# Designing a minibinder for a cyanobacterial response regulator receiver protein

The target is a response regulator receiver protein from Cyanophyceae: MREPNKTPLIVVEDSDEDFEVLQLFMEDMAVANPIYRFTTGDKALDFLYRGQYKSAETATWPSMILLDLNLPGTDGREVLERLKQDEQFREIPIVIFTTNSDPRDIKFCYRKGANGYLIKPVRTEQFEKAVQAFVDYWLNTNTPPEWVELTGIE

The starting binder has 68 residues: MNPIGRKLARDVEQARRDEDISLAIAVLADSKRFAEETDSPEDRRDYQSLRRQARAVILMLMRKARNQ

Structure prediction before any mutation:
């Protein structure tokens, strides 16, 4: 029988409360994607550059990355920039999910290739609505890139 | 149950009584973290039970807010 696997969602989030609420809502919404959480940008970069996403038996390209800007150590903006400058990883959708509402930071992230920008709501009910919108489009509607060999594309 | 677990148990009961969703979220996060950190299988089971209780309180309060 066919056992389709969803591709991983990478979440870079230092706040345990924000992550646990995010995970709770995604579970309640029946999200089937494996979720890999990293609390620092460096751990997320290590996971990608060391190819750890390939170790699963049905390993596939990550569906997308949900990235907070306010991280200890490597700044989330630096993570965004490094991944979008890399020919291997720039195709992965990166959606910013952060408390930062400064228009200059929003513009900076889009100029660096962010695929979306969600400002974290303070109220839990609005936080749930934001997560629902993200799930509906990015996980259930969007077609993420898959790893394919592009040999002969010219 | 160890003293940390007893405090988390009191907190989740208080969150339910006072309808304090922020306190329930704090218990959710702490119980998961302590379950991951402990070497005691008995304490891990206690923390996992508290995590489930906190989850139930949060979902109950969210449903109540939607039905207002």
């Amino acid at each position: 029988m066919r056992e389709p696997n969803k591709t991983p969602l990478i979440v870079v989030e230092d706040s345990d409360e924000d992550f646990e609420v995010l995970q709770l809502f995604m579970e309640d919404m029946a999200v089937a994607n494996p979720i890999y959480r990293f609390t620092t940008g460096d751990k997320a970069l290590d996971f990608l550059y060391r190819g750890q996403y390939k170790s699963a038996e049905t390993a596939t390209w990550p569906s997308m990355i949900l990235l907070d800007l306010n991280l200890p150590g490597t700044d989330g903006r630096e993570v965004l920039e490094r991944l979008k400058q890399d020919e291997q990883f720039r195709e992965i959708p990166i959606v910013i999910f952060t408390t930062n509402s400064d228009p200059r930071d929003i513009k900076f992230c889009y100029r660096k290739g962010a695929n979306g920008y969600l400002i974290k709501p303070v109220r839990t009910e609005q936080f749930e609505k934001a997560v629902q919108a993200f799930v509906d489009y990015w996980l259930n509607t969007n077609t993420p890139p898959e790893w394919v060999e592009l040999t002969g594309i010219e | 149950m160890n003293p940390i677990g007893r405090k988390l148990a009191r907190d989740v009961e208080q969150a339910r009584r006072d309808e304090d969703i922020s306190l329930a979220i704090a218990v959710l996060a702490d119980s998961k973290r302590f379950a991951e950190e402990t070497d005691s299988p008995e304490d891990r089971r206690d923390y996992q039970s508290l995590r489930r209780q906190a989850r139930a309180v949060i979902l109950m309060l969210m449903r109540k807010a939607r039905n207002q």

The target's site is helical, with a hydrophobic patch (Val21, Leu24, Phe25) beside Thr124 and among acidic residues (Asp16, Glu17, Glu20, Glu27, Asp28, Glu125, Glu128). The binder meets it with helices 2 and 3. All structures and binding outcomes here are computed, and none has been measured.

Each mutant makes swaps in the baseline, the best binder so far.

1. Do Leu59→Asn and Arg66→Lys leave predicted binding increased, decreased or unchanged? Greatly decreased. In the baseline, Leu59 rests against target Leu24 and Asp28, while Arg66 forms a salt bridge with target Glu128. The mutant has no reliable pose. A polar amide may suit the patch poorly, and lysine has less reach than arginine, but the two effects cannot be separated.

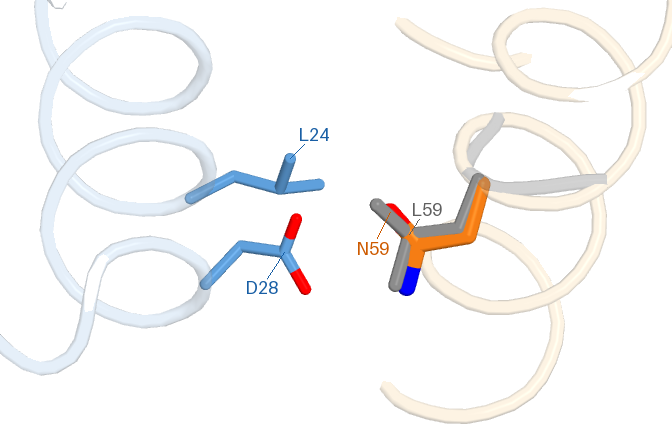
Leu59→Asn overlaid on the baseline pose, with the old side chain gray, the new one orange, and target Leu24 and Asp28 blue. Each close-up shows one of several predicted models, with close polar atoms joined by dashes; the text follows the consensus of the predictions, so the two can differ.

2. Consider Ile25→Lys, Ala26→His and Leu59→Asp. Do they raise, lower or preserve predicted binding? They lower it sharply, leaving the pose uncertain. Ile25 normally lies against target Glu17 and Val21, while Ala26 only grazes Glu17. Charging two hydrophobic contacts is plausibly costly, especially with aspartate near target Asp28.

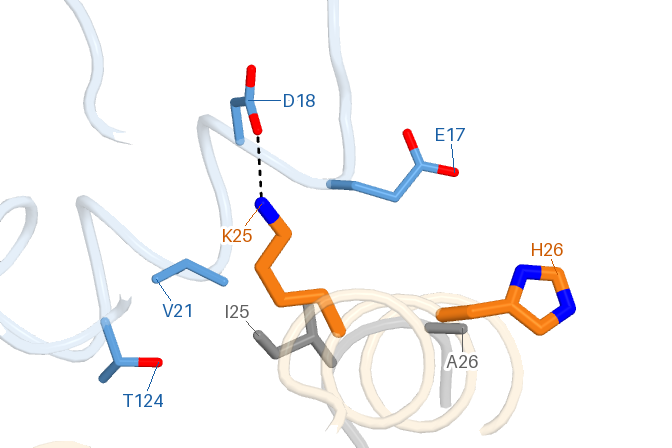
Ile25→Lys and Ala26→His with target Glu17, Asp18, Val21 and Thr124.

3. Would the Arg55→Lys mutant be expected to bind less well than the baseline? Yes, far less well. Arg55, on helix 3, leans on target Leu24 and pairs with target Glu27. Lysine keeps the charge, yet no dependable pose emerges. The old contacts alone do not explain so large a loss.

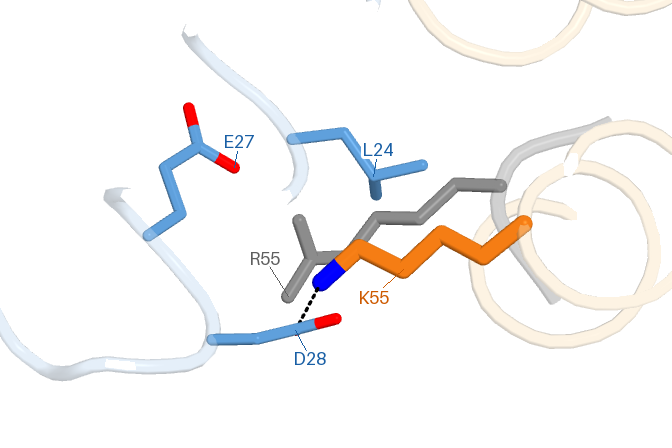
Arg55→Lys with target Leu24, Glu27 and Asp28.

4. Is the Arg66→Ala mutant a weaker or stronger partner for the target? Much weaker, the prediction says. Alanine cannot form the salt bridge to target Glu128, and the binder can no longer be placed confidently. That charge pair probably anchors the end of helix 3.

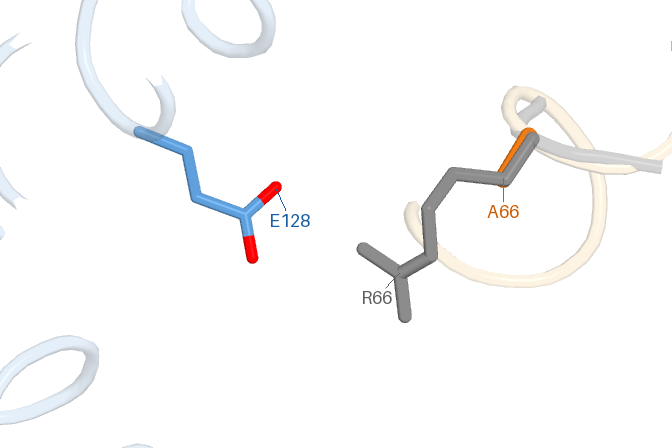
Arg66→Ala overlaid on the baseline pose beside target Glu128.

5. With Ser22→Asp and Met62→Val, is modelled binding increased, decreased or unchanged? Greatly increased, and this becomes the baseline. Position 22 makes no steady contact before or after. Val62 touches the same target residues as methionine: Phe25, Thr124, Glu125 and Glu128. Elsewhere, binder Ile25 reaches target Thr124, and binder Arg51 and Arg55 gain salt bridges to target Glu27 and Asp28, respectively. Compact valine may let the helices settle closer, though neither swap is tested alone.

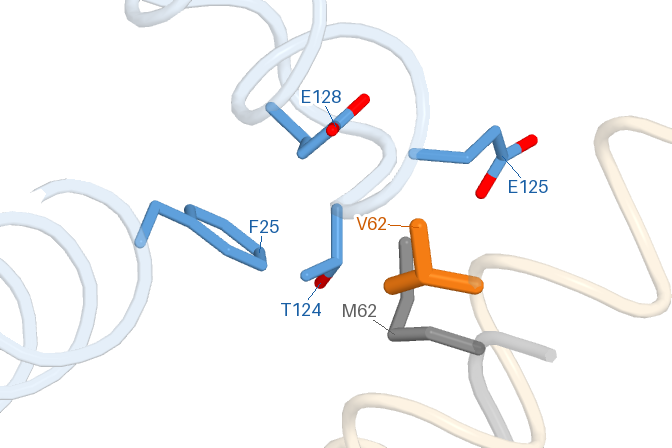
Met62→Val with target Phe25, Thr124, Glu125 and Glu128.

6. Consider Lys32→Met. Does it raise, lower or preserve computed binding? It lowers it steeply. Lys32, on helix 2, lies along target Glu20, pairs with its charge and hydrogen-bonds to target Gln23. Methionine is similar in length but uncharged, and gives no trustworthy pose, suggesting that the charged tip matters.

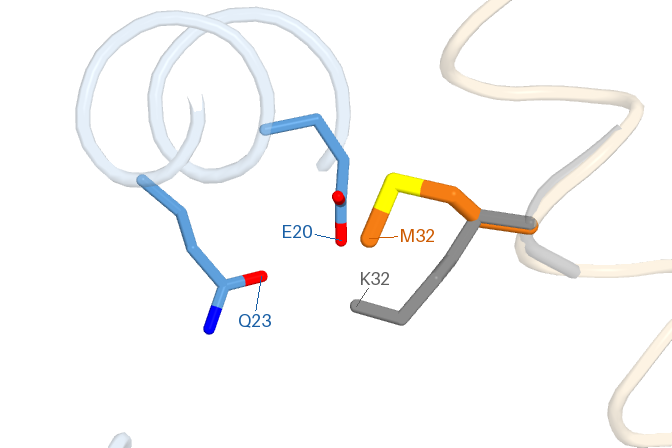
Lys32→Met overlaid on the baseline pose beside target Glu20 and Gln23.

7. Would the Arg51→His mutant bind less well than the baseline? No, it is predicted to bind better, and the swap is kept. This helix 3 position gives up a salt bridge to target Glu27 for a glancing touch on target Glu20. The contacts do not explain the gain, but this bridge seems dispensable.

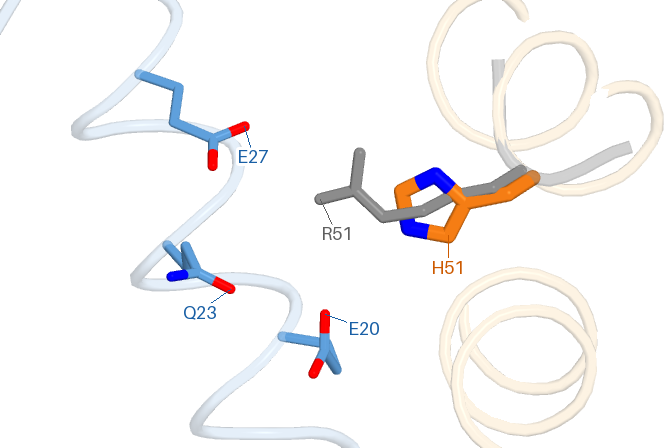
Arg51→His with target Glu20, Gln23 and Glu27.

8. Is the mutant with Ile21→Val and Lys32→Met a weaker or stronger partner? Much weaker, as modelled. Val21 keeps isoleucine's contact with target Thr124. Met32 still touches target Glu20 but loses the salt bridge and the hydrogen bond to target Gln23. A new hydrogen bond from binder His51 to target Glu20 apparently cannot compensate. Given mutant 6, losing lysine is the likelier cause.

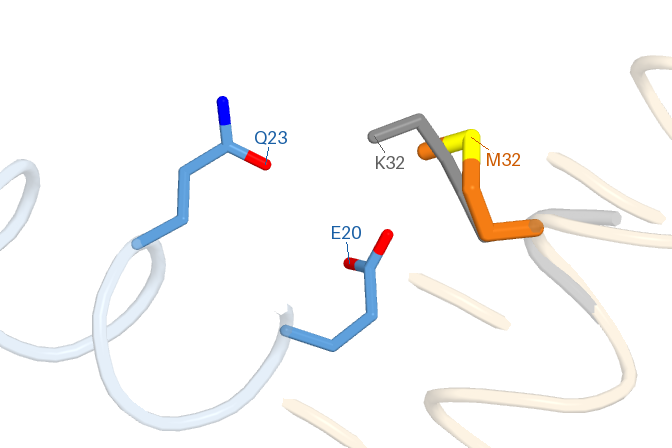
Lys32→Met with target Glu20 and Gln23.

9. After Arg63→Met and Arg66→Thr, is predicted binding increased, decreased or unchanged? Heavily decreased, with no convincing pose. In the baseline these helix 3 arginines pair with target Asp28 and Glu128, respectively. Neutral replacements presumably leave both acids without those partners.

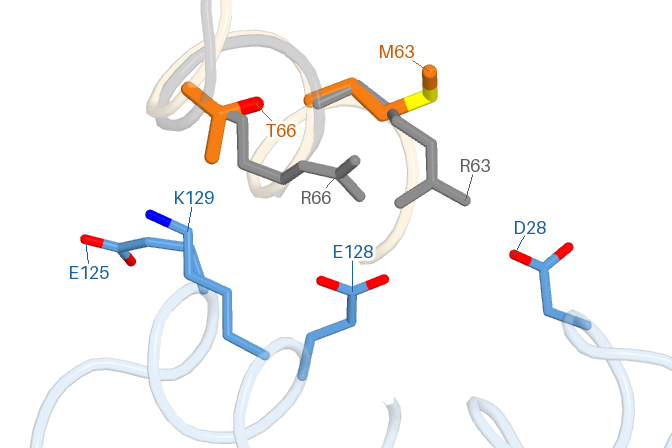
Arg63→Met and Arg66→Thr overlaid on the baseline pose beside target Asp28, Glu125, Glu128 and Lys129.

10. Take Ile21→Leu, Arg55→Thr and Ala65→Asn. Do they raise, lower or preserve expected binding? They lower it greatly, and the pose becomes uncertain. In the baseline, Ile21 touches target Thr124, Ala65 touches target Glu125, and Arg55 covers target Leu24 while bridging to target Asp28. Short, neutral threonine seems unsuited to that double job, although any of the swaps could contribute.

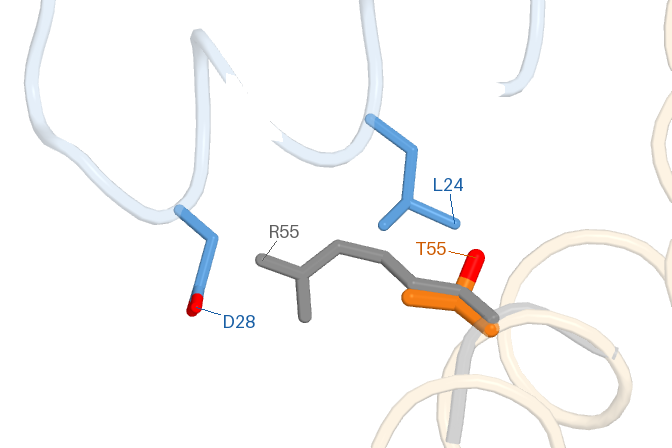
Arg55→Thr overlaid on the baseline pose beside target Leu24 and Asp28.

11. Would the Leu28→Ala mutant bind less well than the baseline? Yes, far less well, by prediction. Leu28 reaches from helix 2 to target Glu20, Val21 and Leu24. With alanine no reliable pose is found, probably because a methyl group covers too little of the hydrophobic patch.

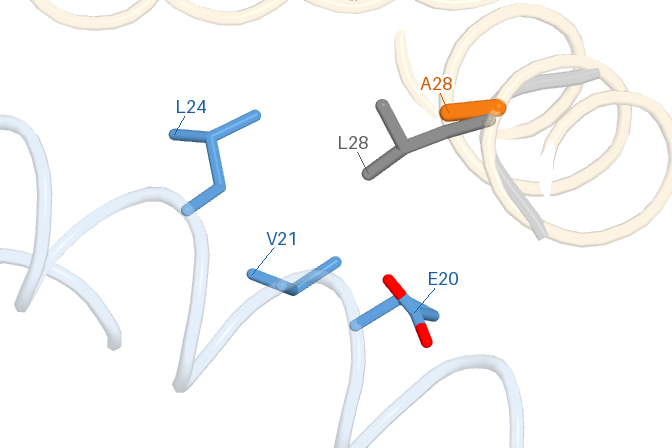
Leu28→Ala overlaid on the baseline pose beside target Glu20, Val21 and Leu24.

12. Do Ile25→Ala, Leu28→Glu and Arg55→Met make a weaker or stronger partner? A far weaker one, as computed. The binder adopts a different pose, in which none of the new residues steadily touches the target. Their predecessors cover target Val21 and Leu24 and pair with target Asp28, so the loss likely combines packing and charge.

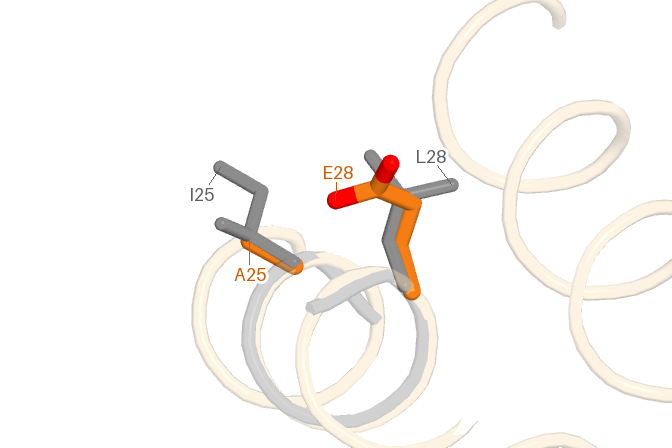
Leu28→Glu and Ile25→Ala, with the baseline binder overlaid on the mutant's pose.

13. With Leu28→Phe, Ala29→Thr and Arg66→Asp, is modelled binding increased, decreased or unchanged? Sharply decreased, with no dependable placement. Phenylalanine may crowd leucine's space by target Val21 and Leu24, and threonine may be too bulky where Ala29 meets target Asp16 and Glu17. Aspartate could repel target Glu128, and since removing Arg66 is already costly in mutant 4, the other swaps cannot be judged.

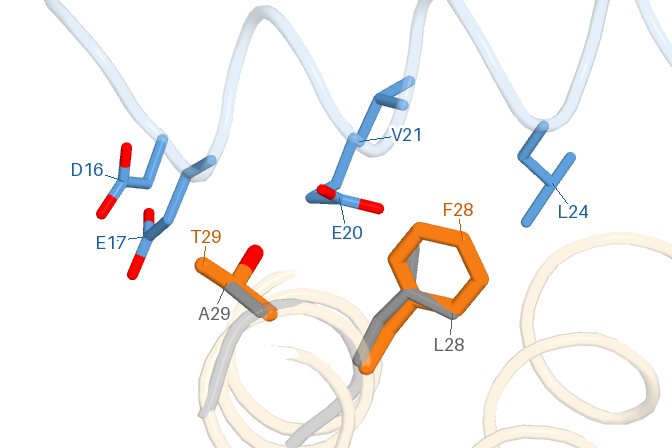
Leu28→Phe and Ala29→Thr overlaid on the baseline pose beside target Asp16, Glu17, Glu20, Val21 and Leu24.

14. Consider Val12→Ile, Asp20→Asn and Gln48→Glu. Do they raise, lower or preserve predicted binding? They roughly preserve it, and the baseline stays. These binder positions lie in helix 1, a loop and helix 3. None holds a target contact before or after, which probably explains the tolerance.

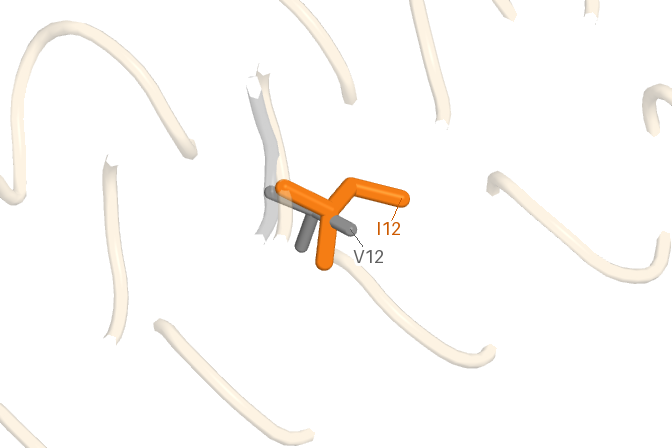
Val12→Ile, with no target residue near enough to draw.

15. Would the mutant with Ala26→Lys, Asp30→Arg and Arg55→Lys bind less well than the baseline? No, it is predicted to bind better, and all three swaps carry forward. Position 26 still grazes target Glu17, and position 30 still lacks a steady contact. Lys55 stays on target Leu24, while its salt bridge moves from target Asp28 to Glu27. Binder Arg33 gains a salt bridge to target Asp16, and binder His51 a hydrogen bond to target Glu20. Extra positive charge on helix 2 may suit the acidic site. Arg55→Lys alone is damaging in mutant 3, so its effect seems to depend on the surrounding sequence.

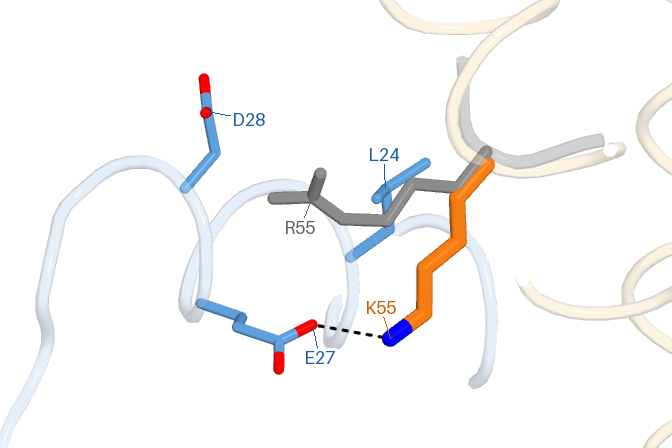
Arg55→Lys with target Leu24, Glu27 and Asp28.

16. Is the mutant with Lys26→Asn and Val62→Arg a weaker or stronger partner? Much weaker in the prediction, with its pose unresolved. Lys26 only brushes target Glu17, whereas Val62 nestles among target Phe25, Thr124, Glu125 and Glu128. Arginine may be too large there despite the nearby acids, though the lost charge at 26 could also matter.

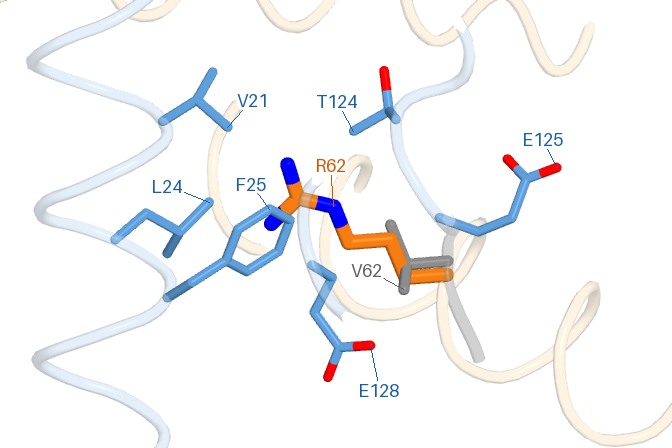
Val62→Arg overlaid on the baseline pose beside target Phe25, Thr124, Glu125 and Glu128.

17. Do Gln48→Glu and Val62→Phe leave computed binding increased, decreased or unchanged? Greatly decreased. Phe62 keeps valine's target neighbours, but binder Leu28 loses target Val21 and binder Ala65 loses target Glu125. Glu48 makes no steady contact and is tolerated in mutant 14, so the likelier cause is the ring propping the interface open.

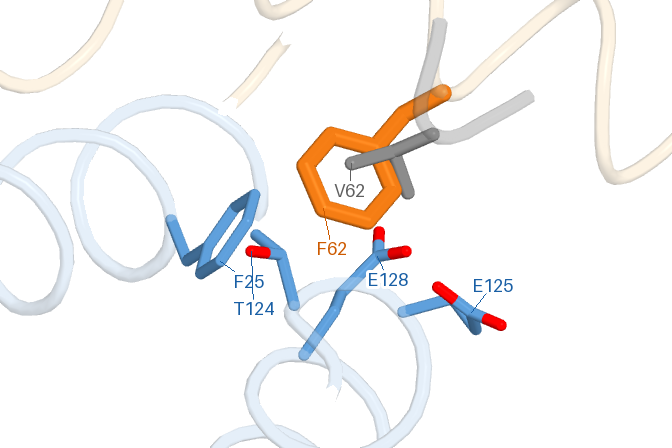
Val62→Phe with target Phe25, Thr124, Glu125 and Glu128.

The best design is mutant 15, predicted to bind far better than the start. It carries Ser22→Asp, Ala26→Lys, Asp30→Arg, Arg51→His, Arg55→Lys and Met62→Val: MNPIGRKLARDVEQARRDEDIDLAIKVLARSKRFAEETDSPEDRRDYQSLHRQAKAVILMLVRKARNQ

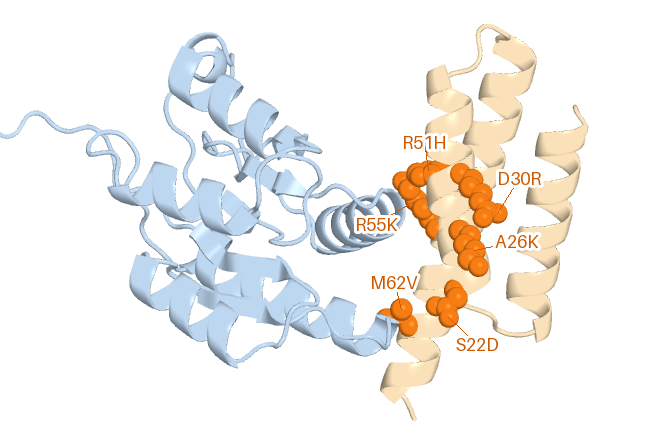
The final complex, with the target pale blue, the binder pale orange and side chains changed from the start as orange spheres.

The predictions favor a binder with a close-fitting aliphatic centre: Ile25, Leu28, Ile58, Leu59 and Val62 over target Val21, Leu24 and Phe25. Position 28 appears to need more bulk than alanine offers, while the best designs have compact valine at 62.

Around that centre they favor positive side chains facing the target's acids, most clearly Lys32 at target Glu20 and Arg66 at target Glu128. Binder Arg33, Lys55 and Arg63 add bridges to target Asp16, Glu27 and Asp28, although histidine does better than arginine at 51. They disfavor neutralizing 32 or 66 and, on the evidence of combined swaps, a neutral residue at 55, polar or charged residues at 25, 28 or 59, and bulky ones at 62.